# Fitting a nanobody to a PqqD family protein

Acidic and hydrophobic side chains lie close together at this site on a PqqD family protein from Sphingomonadaceae, which poses a chemical problem. Covering nonpolar surface is generally favorable, but stripping water from a carboxylate is costly unless another partner takes its place. A binder has to reconcile these demands on a largely helical surface.

Target sequence: MTNKFQRADGVFDAPLYEATVLLSVETSRYHELNDVGARVWALLDVPKSSDELVAILAAEFEVTPEDCRADIDMFLASLRHRKLIREL

Starting nanobody (VHH): QVQLQESGGGLVQSGGSLRLSCAASRNAIRNLDVGWYRQAPGNQRELVASITSYGSTNYVDSVKGRFTISRDIAENTVYLQMNSLNPEDTAVYYCKGTLELVVKTLDYWGKGTQVTVSS

Folding the sequences together gives this model.
Amino acid sequence: MTNKFQRADGVFDAPLYEATVLLSVETSRYHELNDVGARVWALLDVPKSSDELVAILAAEFEVTPEDCRADIDMFLASLRHRKLIREL
Amino acid sequence: QVQLQESGGGLVQSGGSLRLSCAASRNAIRNLDVGWYRQAPGNQRELVASITSYGSTNYVDSVKGRFTISRDIAENTVYLQMNSLNPEDTAVYYCKGTLELVVKTLDYWGKGTQVTVSS
Repeated sequence: MTNKFQRADGVFDAPLYEATVLLSVETSRYHELNDVGARVWALLDVPKSSDELVAILAAEFEVTPEDCRADIDMFLASLRHRKLIREL
Repeated sequence: QVQLQESGGGLVQSGGSLRLSCAASRNAIRNLDVGWYRQAPGNQRELVASITSYGSTNYVDSVKGRFTISRDIAENTVYLQMNSLNPEDTAVYYCKGTLELVVKTLDYWGKGTQVTVSS
């Protein structure tokens, strides 16, 4: 079944112009998020599965879950690869 | 799914004004970049004015000072105020909404509304 994701320890967020930037203490790297990416990050203040994220974002942005699932899964995989989130 | 519906077109005399509306389904306007496009017979569809989801506007030179794009998030509608109209403005006007997801973008088009400017 689908595992939940959570923010990794030591990751800070801050606004930069019209974007949100994540800073990982572990990697000493920045990662810039667009508006939807920042919303996903905000929703991970508590652990959530990809299914939960898809349902919330599809409703909020008025898209079908089908339209956004691959997009969200690719984003979560990218965040995990960058050690910004971890899978529980 | 986002749906867009234009209104406000019609026949107007040269020098006159019209206000076009682009109403979005539910609460979609707050998340969309919206552009007004126009297409005269025999021409390609061209951008006229746009407004980003955070309110930044842009205009093509031929309409600057005459057209104003604005949005009302509470009414879930984007407007195009068209003043000092001339026959060259005659076209079908289309509303386009663009939603940027994390990686991909989704485009939504309205059906268009006819604007005819008589001399």

All structures and outcomes here came from computation, and none was measured in the laboratory. Residues are numbered sequentially along each chain, without an antibody numbering scheme.

In the starting model, the binder's CDR1 loop lay against target F61 and E62, while its CDR3 loop ran across target V36, V63, D67, D71 and F75. Each round made one or more swaps in the current lead, the best design up to that point, and was compared with it.

## Round 1: S53K

Binder S53, in CDR2, had no steady contact with the target. Replacing it with lysine strengthened predicted binding, and the variant became the current lead. K53 formed a salt bridge with target D35, although binder V103 stopped packing against target D71. The long, positively charged side chain probably reached a carboxylate that serine could not.

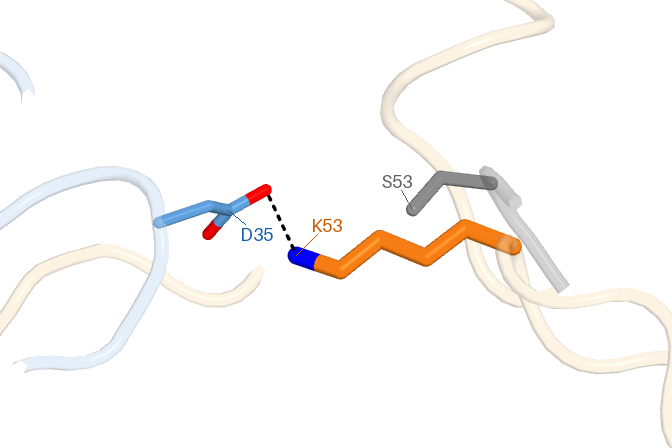
S53K near target D35, with the old side chain in gray, the new one in orange and target residues in blue. Throughout, dashed lines are the polar contacts of just the one model drawn; only those that persist from model to model count as bonds in the text.

## Round 2: N31D

In CDR1, N31 rested against target F61. With aspartate in its place, predicted binding was essentially unchanged, and the swap was not kept. D31 made the same contact, and binder Y54 gained one with target D35. Asparagine and aspartate are nearly identical in shape, which may have mattered more here than charge.

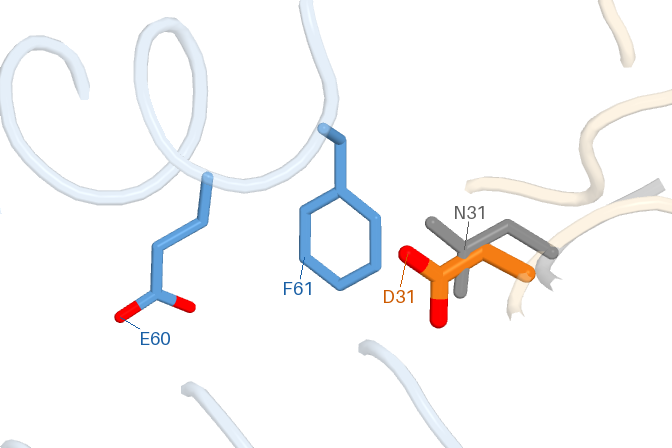
N31D beside target E60 and F61.

## Round 3: L106R

The CDR3 residue L106 packed against target D67. Arginine made predicted binding far weaker, and the complex could no longer be modelled reliably. Although an aspartate might seem an inviting partner, this position also lay near target V63, so a charged group may have displaced useful nonpolar packing.

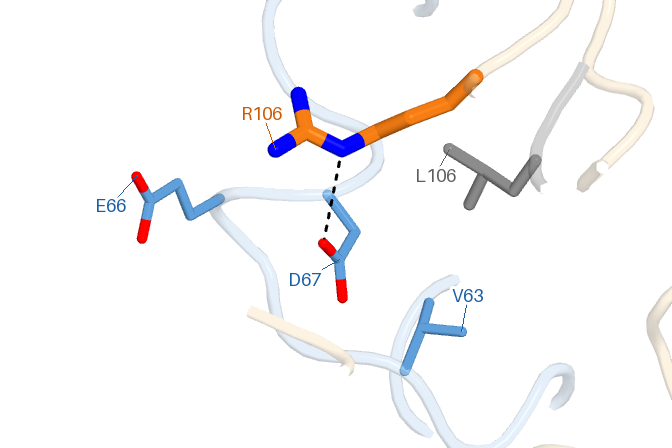
L106R with target V63, E66 and D67.

## Round 4: L101F

L101, also in CDR3, packed against target C68 and D71 and hydrogen-bonded through its backbone to target N34. Phenylalanine gave stronger predicted binding and was carried forward.

F101 kept those contacts and extended to target V36, F61 and V63, suggesting that the ring filled hydrophobic space that leucine had left open. Its neighbors adjusted: binder V103 now packed against target D71 and F75, while binder V102 lost contact with target G37 and binder K104 lost its hydrogen bond to the target D67 backbone.

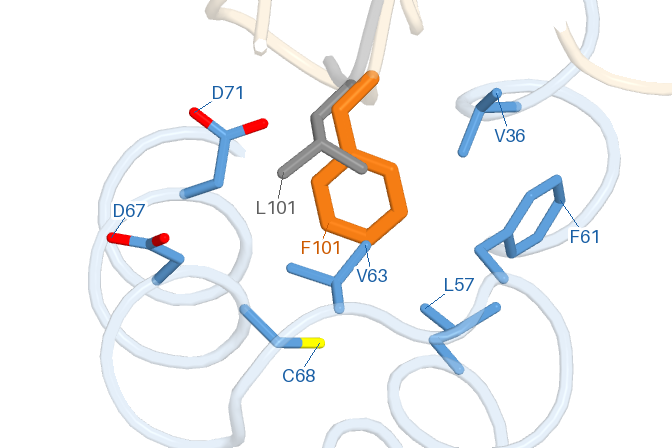
L101F among target V36, L57, F61, V63, D67, C68 and D71.

## Round 5: N31G

This swap removed the side chain of N31, which lay on target F61. Predicted binding weakened, so asparagine stayed. G31 had no steady contact, and the backbone hydrogen bond from binder N27 to target E62 disappeared, as did packing between binder L106 and target D67. Since aspartate had been tolerated, the likely need was for a side chain that touched F61 and steadied the loop.

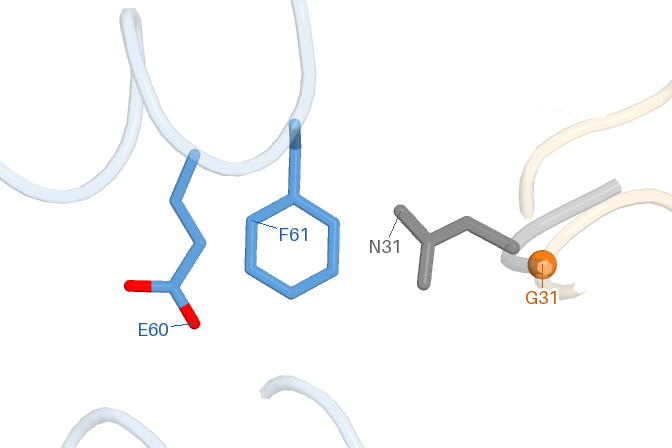
N31G next to target E60 and F61.

## Round 6: V102L/K104R/L106F

Three CDR3 residues changed together. V102 had packed against target V36 and F75, with a backbone hydrogen bond to D71. K104 had formed a salt bridge with target D67 and met D71 through packing and a backbone hydrogen bond. L106 had lain on target V63 and D67. The combination was predicted to bind more strongly and became the current lead.

L102 lost the backbone bond but added packing against target V40, L57, D71 and I72. R104 formed salt bridges with both D67 and D71, plus a hydrogen bond to the D67 backbone, and F106 kept leucine's partners. Elsewhere, binder F101 reached target L57, and binder R26 lost a salt bridge to target E62. Fuller hydrophobic packing and better charge pairing were both plausible causes, but no single swap could be credited.

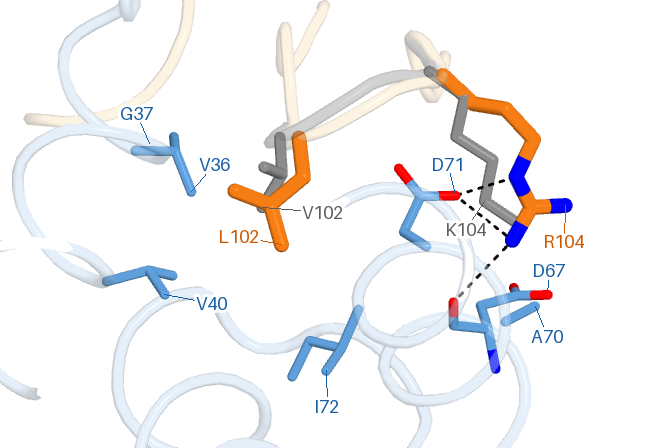
V102L and K104R with target V36, G37, V40, D67, A70, D71 and I72.

## Round 7: F101L

By now F101 touched target V36, L57, F61, V63, C68 and D71. Returning it to leucine weakened predicted binding, and phenylalanine was retained. L101 lost L57, V63 and C68, while binder R104 no longer packed against target D71, nor binder F106 against V63. As in round 4, the larger ring appeared to fit better, and it may also have supported its neighbors.

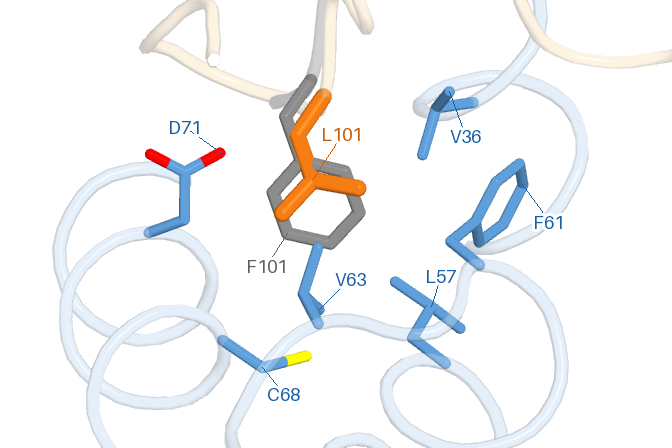
F101L among target V36, L57, F61, V63, C68 and D71.

## Round 8: Y108R

Y108, at the end of CDR3, only grazed target E62 and V63. Predicted binding was weaker with arginine, which was not adopted. R108 found no steady partner despite the nearby glutamate. So small a change in contacts did not readily explain the result.

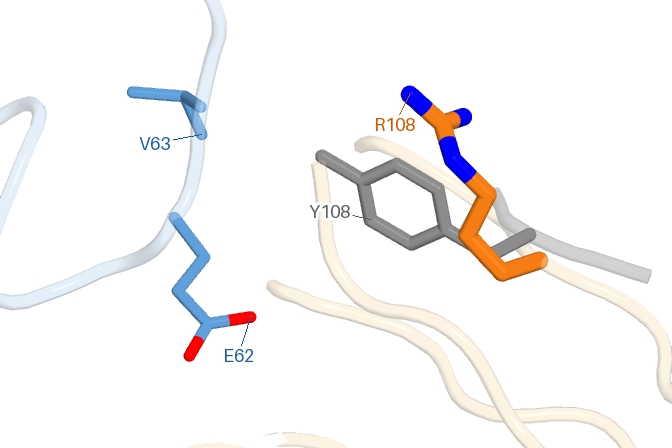
Y108R near target E62 and V63.

## Round 9: Y54K/E100L/L102Q

Y54 in CDR2 packed against target E18, and E100 in CDR3 brushed target N34 and V36. L102 sat among target V36, V40, L57, D71, I72 and F75. Swapping all three left predicted binding far weaker, with no dependable placement of the binder. A polar glutamine in the largely hydrophobic surroundings of position 102 was a reasonable suspect, though the other swaps could have contributed.

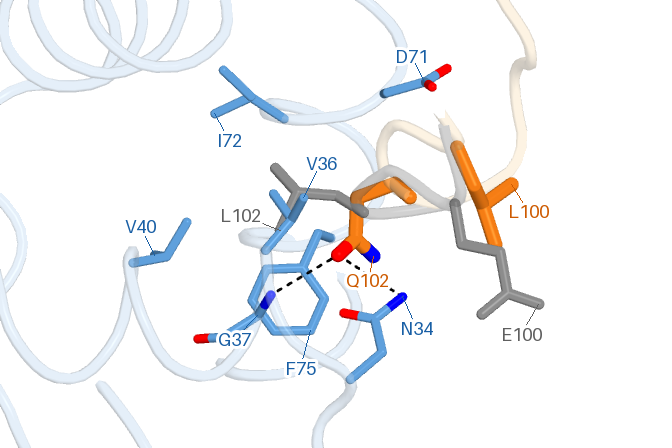
L102Q and E100L with target N34, V36, G37, V40, D71, I72 and F75.

## Round 10: R26T

R26, in CDR1, packed against target E62. The threonine variant showed weaker predicted binding and was set aside. T26 kept the packing and added a hydrogen bond to E62, but binder N27 lost its backbone bond to the same residue. That exchange, or the removal of positive charge near a glutamate, may have accounted for the decline.

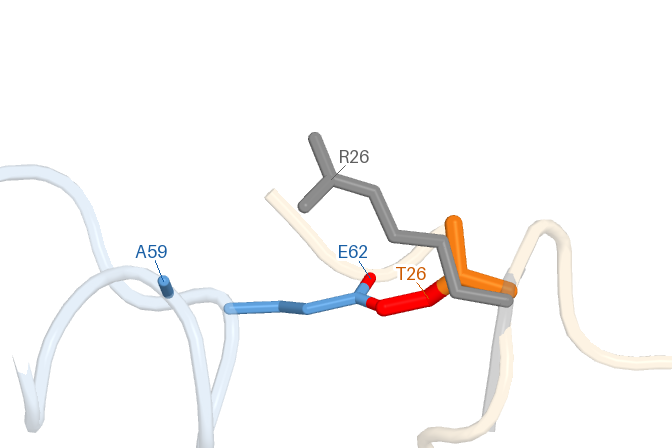
R26T beside target A59 and E62.

## Round 11: F106Y

F106 lay against target V63 and D67. Adding a hydroxyl group to its ring weakened predicted binding, so the current lead stood. Y106 kept both contacts and also packed against and hydrogen-bonded to target D71, while binder V103 lost its packing there. The new bond may not have repaid the cost of taking the hydroxyl out of water and disturbing a neighbor.

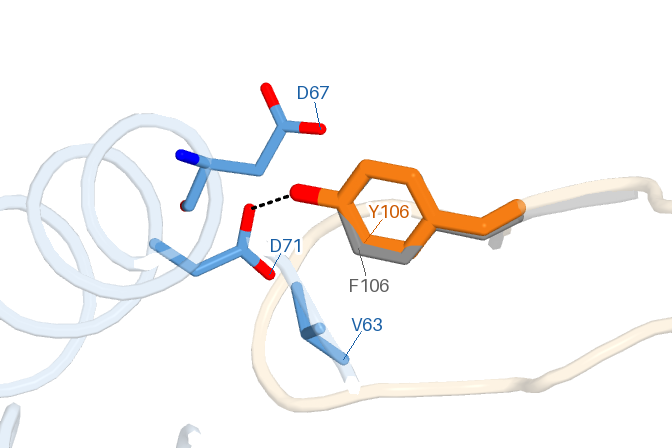
F106Y with target V63, D67 and D71.

## Round 12: R26S/F101L/R104F

Before these swaps, R26 touched target E62, F101 occupied the hydrophobic patch around target V36 and F61, and R104 paired with target D67 and D71. Together the swaps made predicted binding far weaker.

S26 still touched E62, but L101 again lost L57, V63 and C68. F104 packed against target A70, D71 and M74 and kept its backbone bond to D71, without any salt bridge. Binder S25 lost a hydrogen bond to E62, and binder V103 its packing on D71. F101L alone had cost less, so the other swaps probably added to the loss, perhaps through the missing charge pairs.

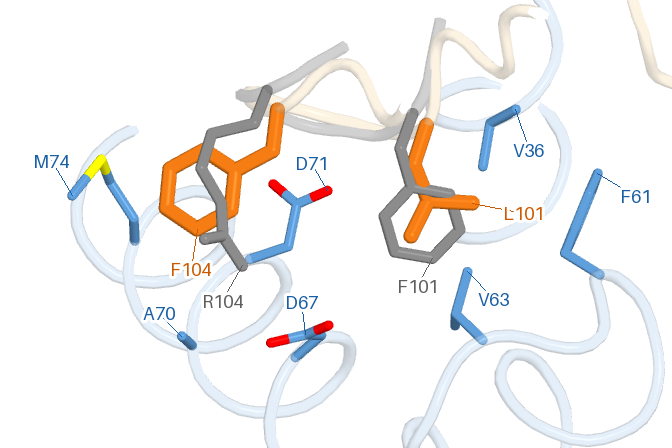
F101L and R104F with target V36, F61, V63, D67, A70, D71 and M74.

## Round 13: L102H

Here L102, nestled against target V36, V40, L57, I72 and F75, was changed on its own. With histidine, predicted binding became far weaker and the binder's position was uncertain. A rigid, polar ring probably suited this pocket poorly, in keeping with the suspicion about glutamine in round 9.

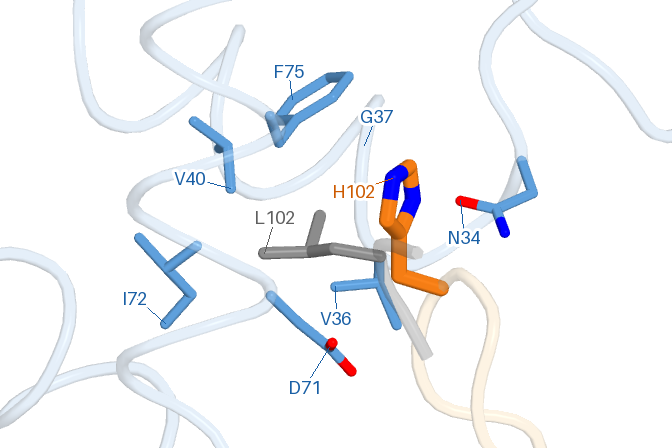
L102H among target N34, V36, G37, V40, D71, I72 and F75.

## Round 14: F106I

Isoleucine replaced the F106 ring that covered target V63 and D67. Predicted binding was weaker, and the swap was dropped. I106 made only a glancing contact with V63. Leucine had reached both residues, so hydrophobicity alone seemed insufficient: branching close to the backbone may have given isoleucine the wrong shape.

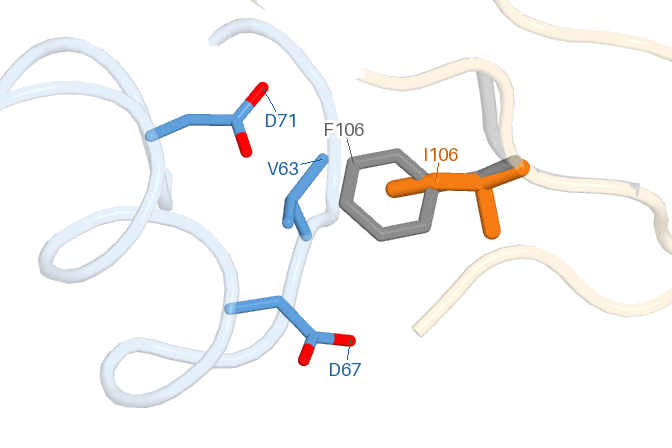
F106I near target V63, D67 and D71.

## Round 15: F101W/F106Y/Y108R

F101 packed into the patch around target V36 and F61, F106 covered target V63 and D67, and Y108 lightly touched target E62 and V63. The triple swap gave far weaker predicted binding and no trustworthy model of the complex. F106Y and Y108R had each been unfavorable alone. Tryptophan may also have been too bulky, but its effect was not isolated.

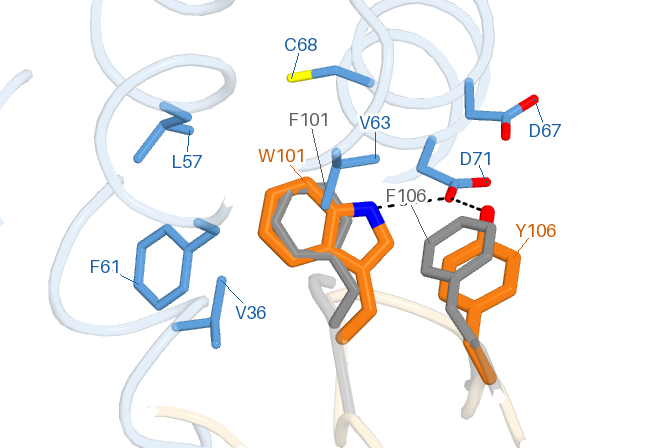
F101W and F106Y with target V36, L57, F61, V63, D67, C68 and D71.

## Round 16: R104P

R104 engaged target D67 and D71 with its side chain and D71 with its backbone. Predicted binding was far weaker with proline, and no clear binding arrangement emerged. Proline has neither a positive charge nor a backbone NH, and it restricts loop geometry. Any of these features could have disrupted the grip on the aspartates.

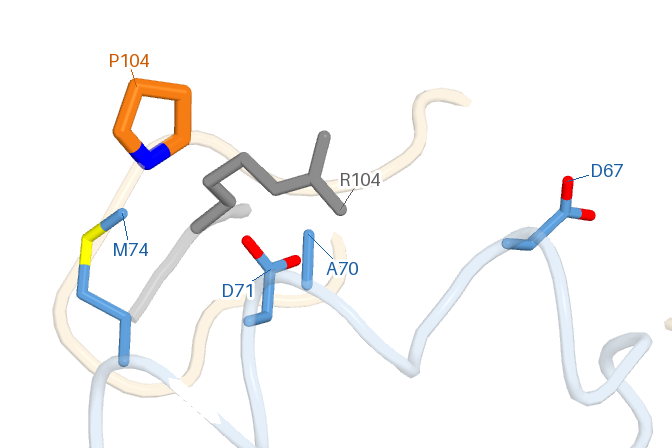
R104P with target D67, A70, D71 and M74.

## Round 17: F101D

Aspartate took the place of F101, whose ring contacted target V36, L57, F61, V63, C68 and D71. The variant had far weaker predicted binding and could not be placed with confidence. The swap probably emptied the hydrophobic patch while putting a negative charge close to target D71.

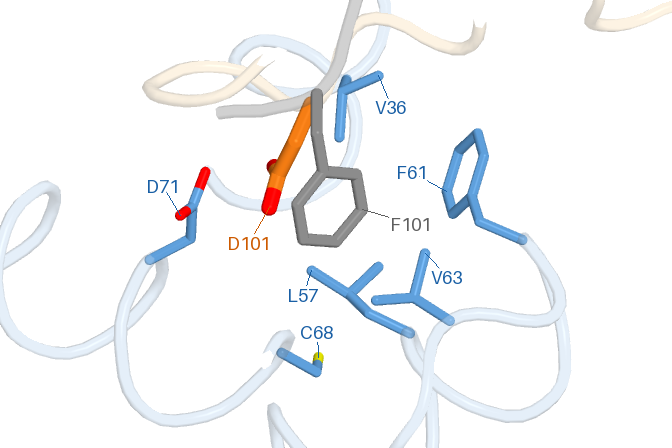
F101D, laid onto the earlier design's pose, among target V36, L57, F61, V63, C68 and D71.

## The final design

The best design was the lead established in round 6, carrying S53K/L101F/V102L/K104R/L106F. Its predicted binding was far stronger than that of the starting nanobody, and its interface was modelled with confidence.

Final sequence: QVQLQESGGGLVQSGGSLRLSCAASRNAIRNLDVGWYRQAPGNQRELVASITKYGSTNYVDSVKGRFTISRDIAENTVYLQMNSLNPEDTAVYYCKGTLEFLVRTFDYWGKGTQVTVSS

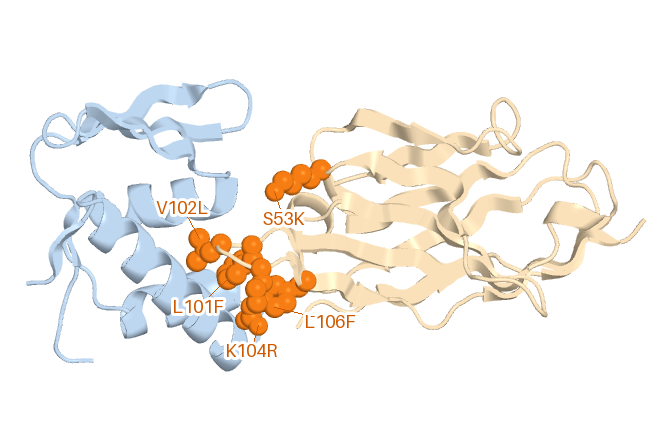
The final complex, with the target in pale blue, the binder in pale orange and side chains that differ from the start as orange spheres.

## What this target wants from a binder

The predictions favor a hydrophobic CDR3 center with positive charges placed where they can reach target aspartates. Binder position 101 does best with phenylalanine against target V36, L57, F61, V63 and C68. Position 102 suits an aliphatic side chain such as leucine, facing target V40, I72 and F75, with binder V103 packing alongside. At 106, phenylalanine or leucine covers target V63 and D67.

Among the polar contacts, the models favor lysine at binder position 53 for target D35, and a basic residue at 104, where arginine spans target D67 and D71. They also favor keeping R26, the N27 backbone bond to target E62, and asparagine or aspartate at 31 against target F61.

The predictions argue against polar or charged side chains at 101 and 102, proline at 104, glycine at 31, and arginine, tyrosine or isoleucine at 106. Nearby acid alone does not justify a positive charge, as at 108, and a new hydrogen bond is a doubtful gain when it displaces an existing contact.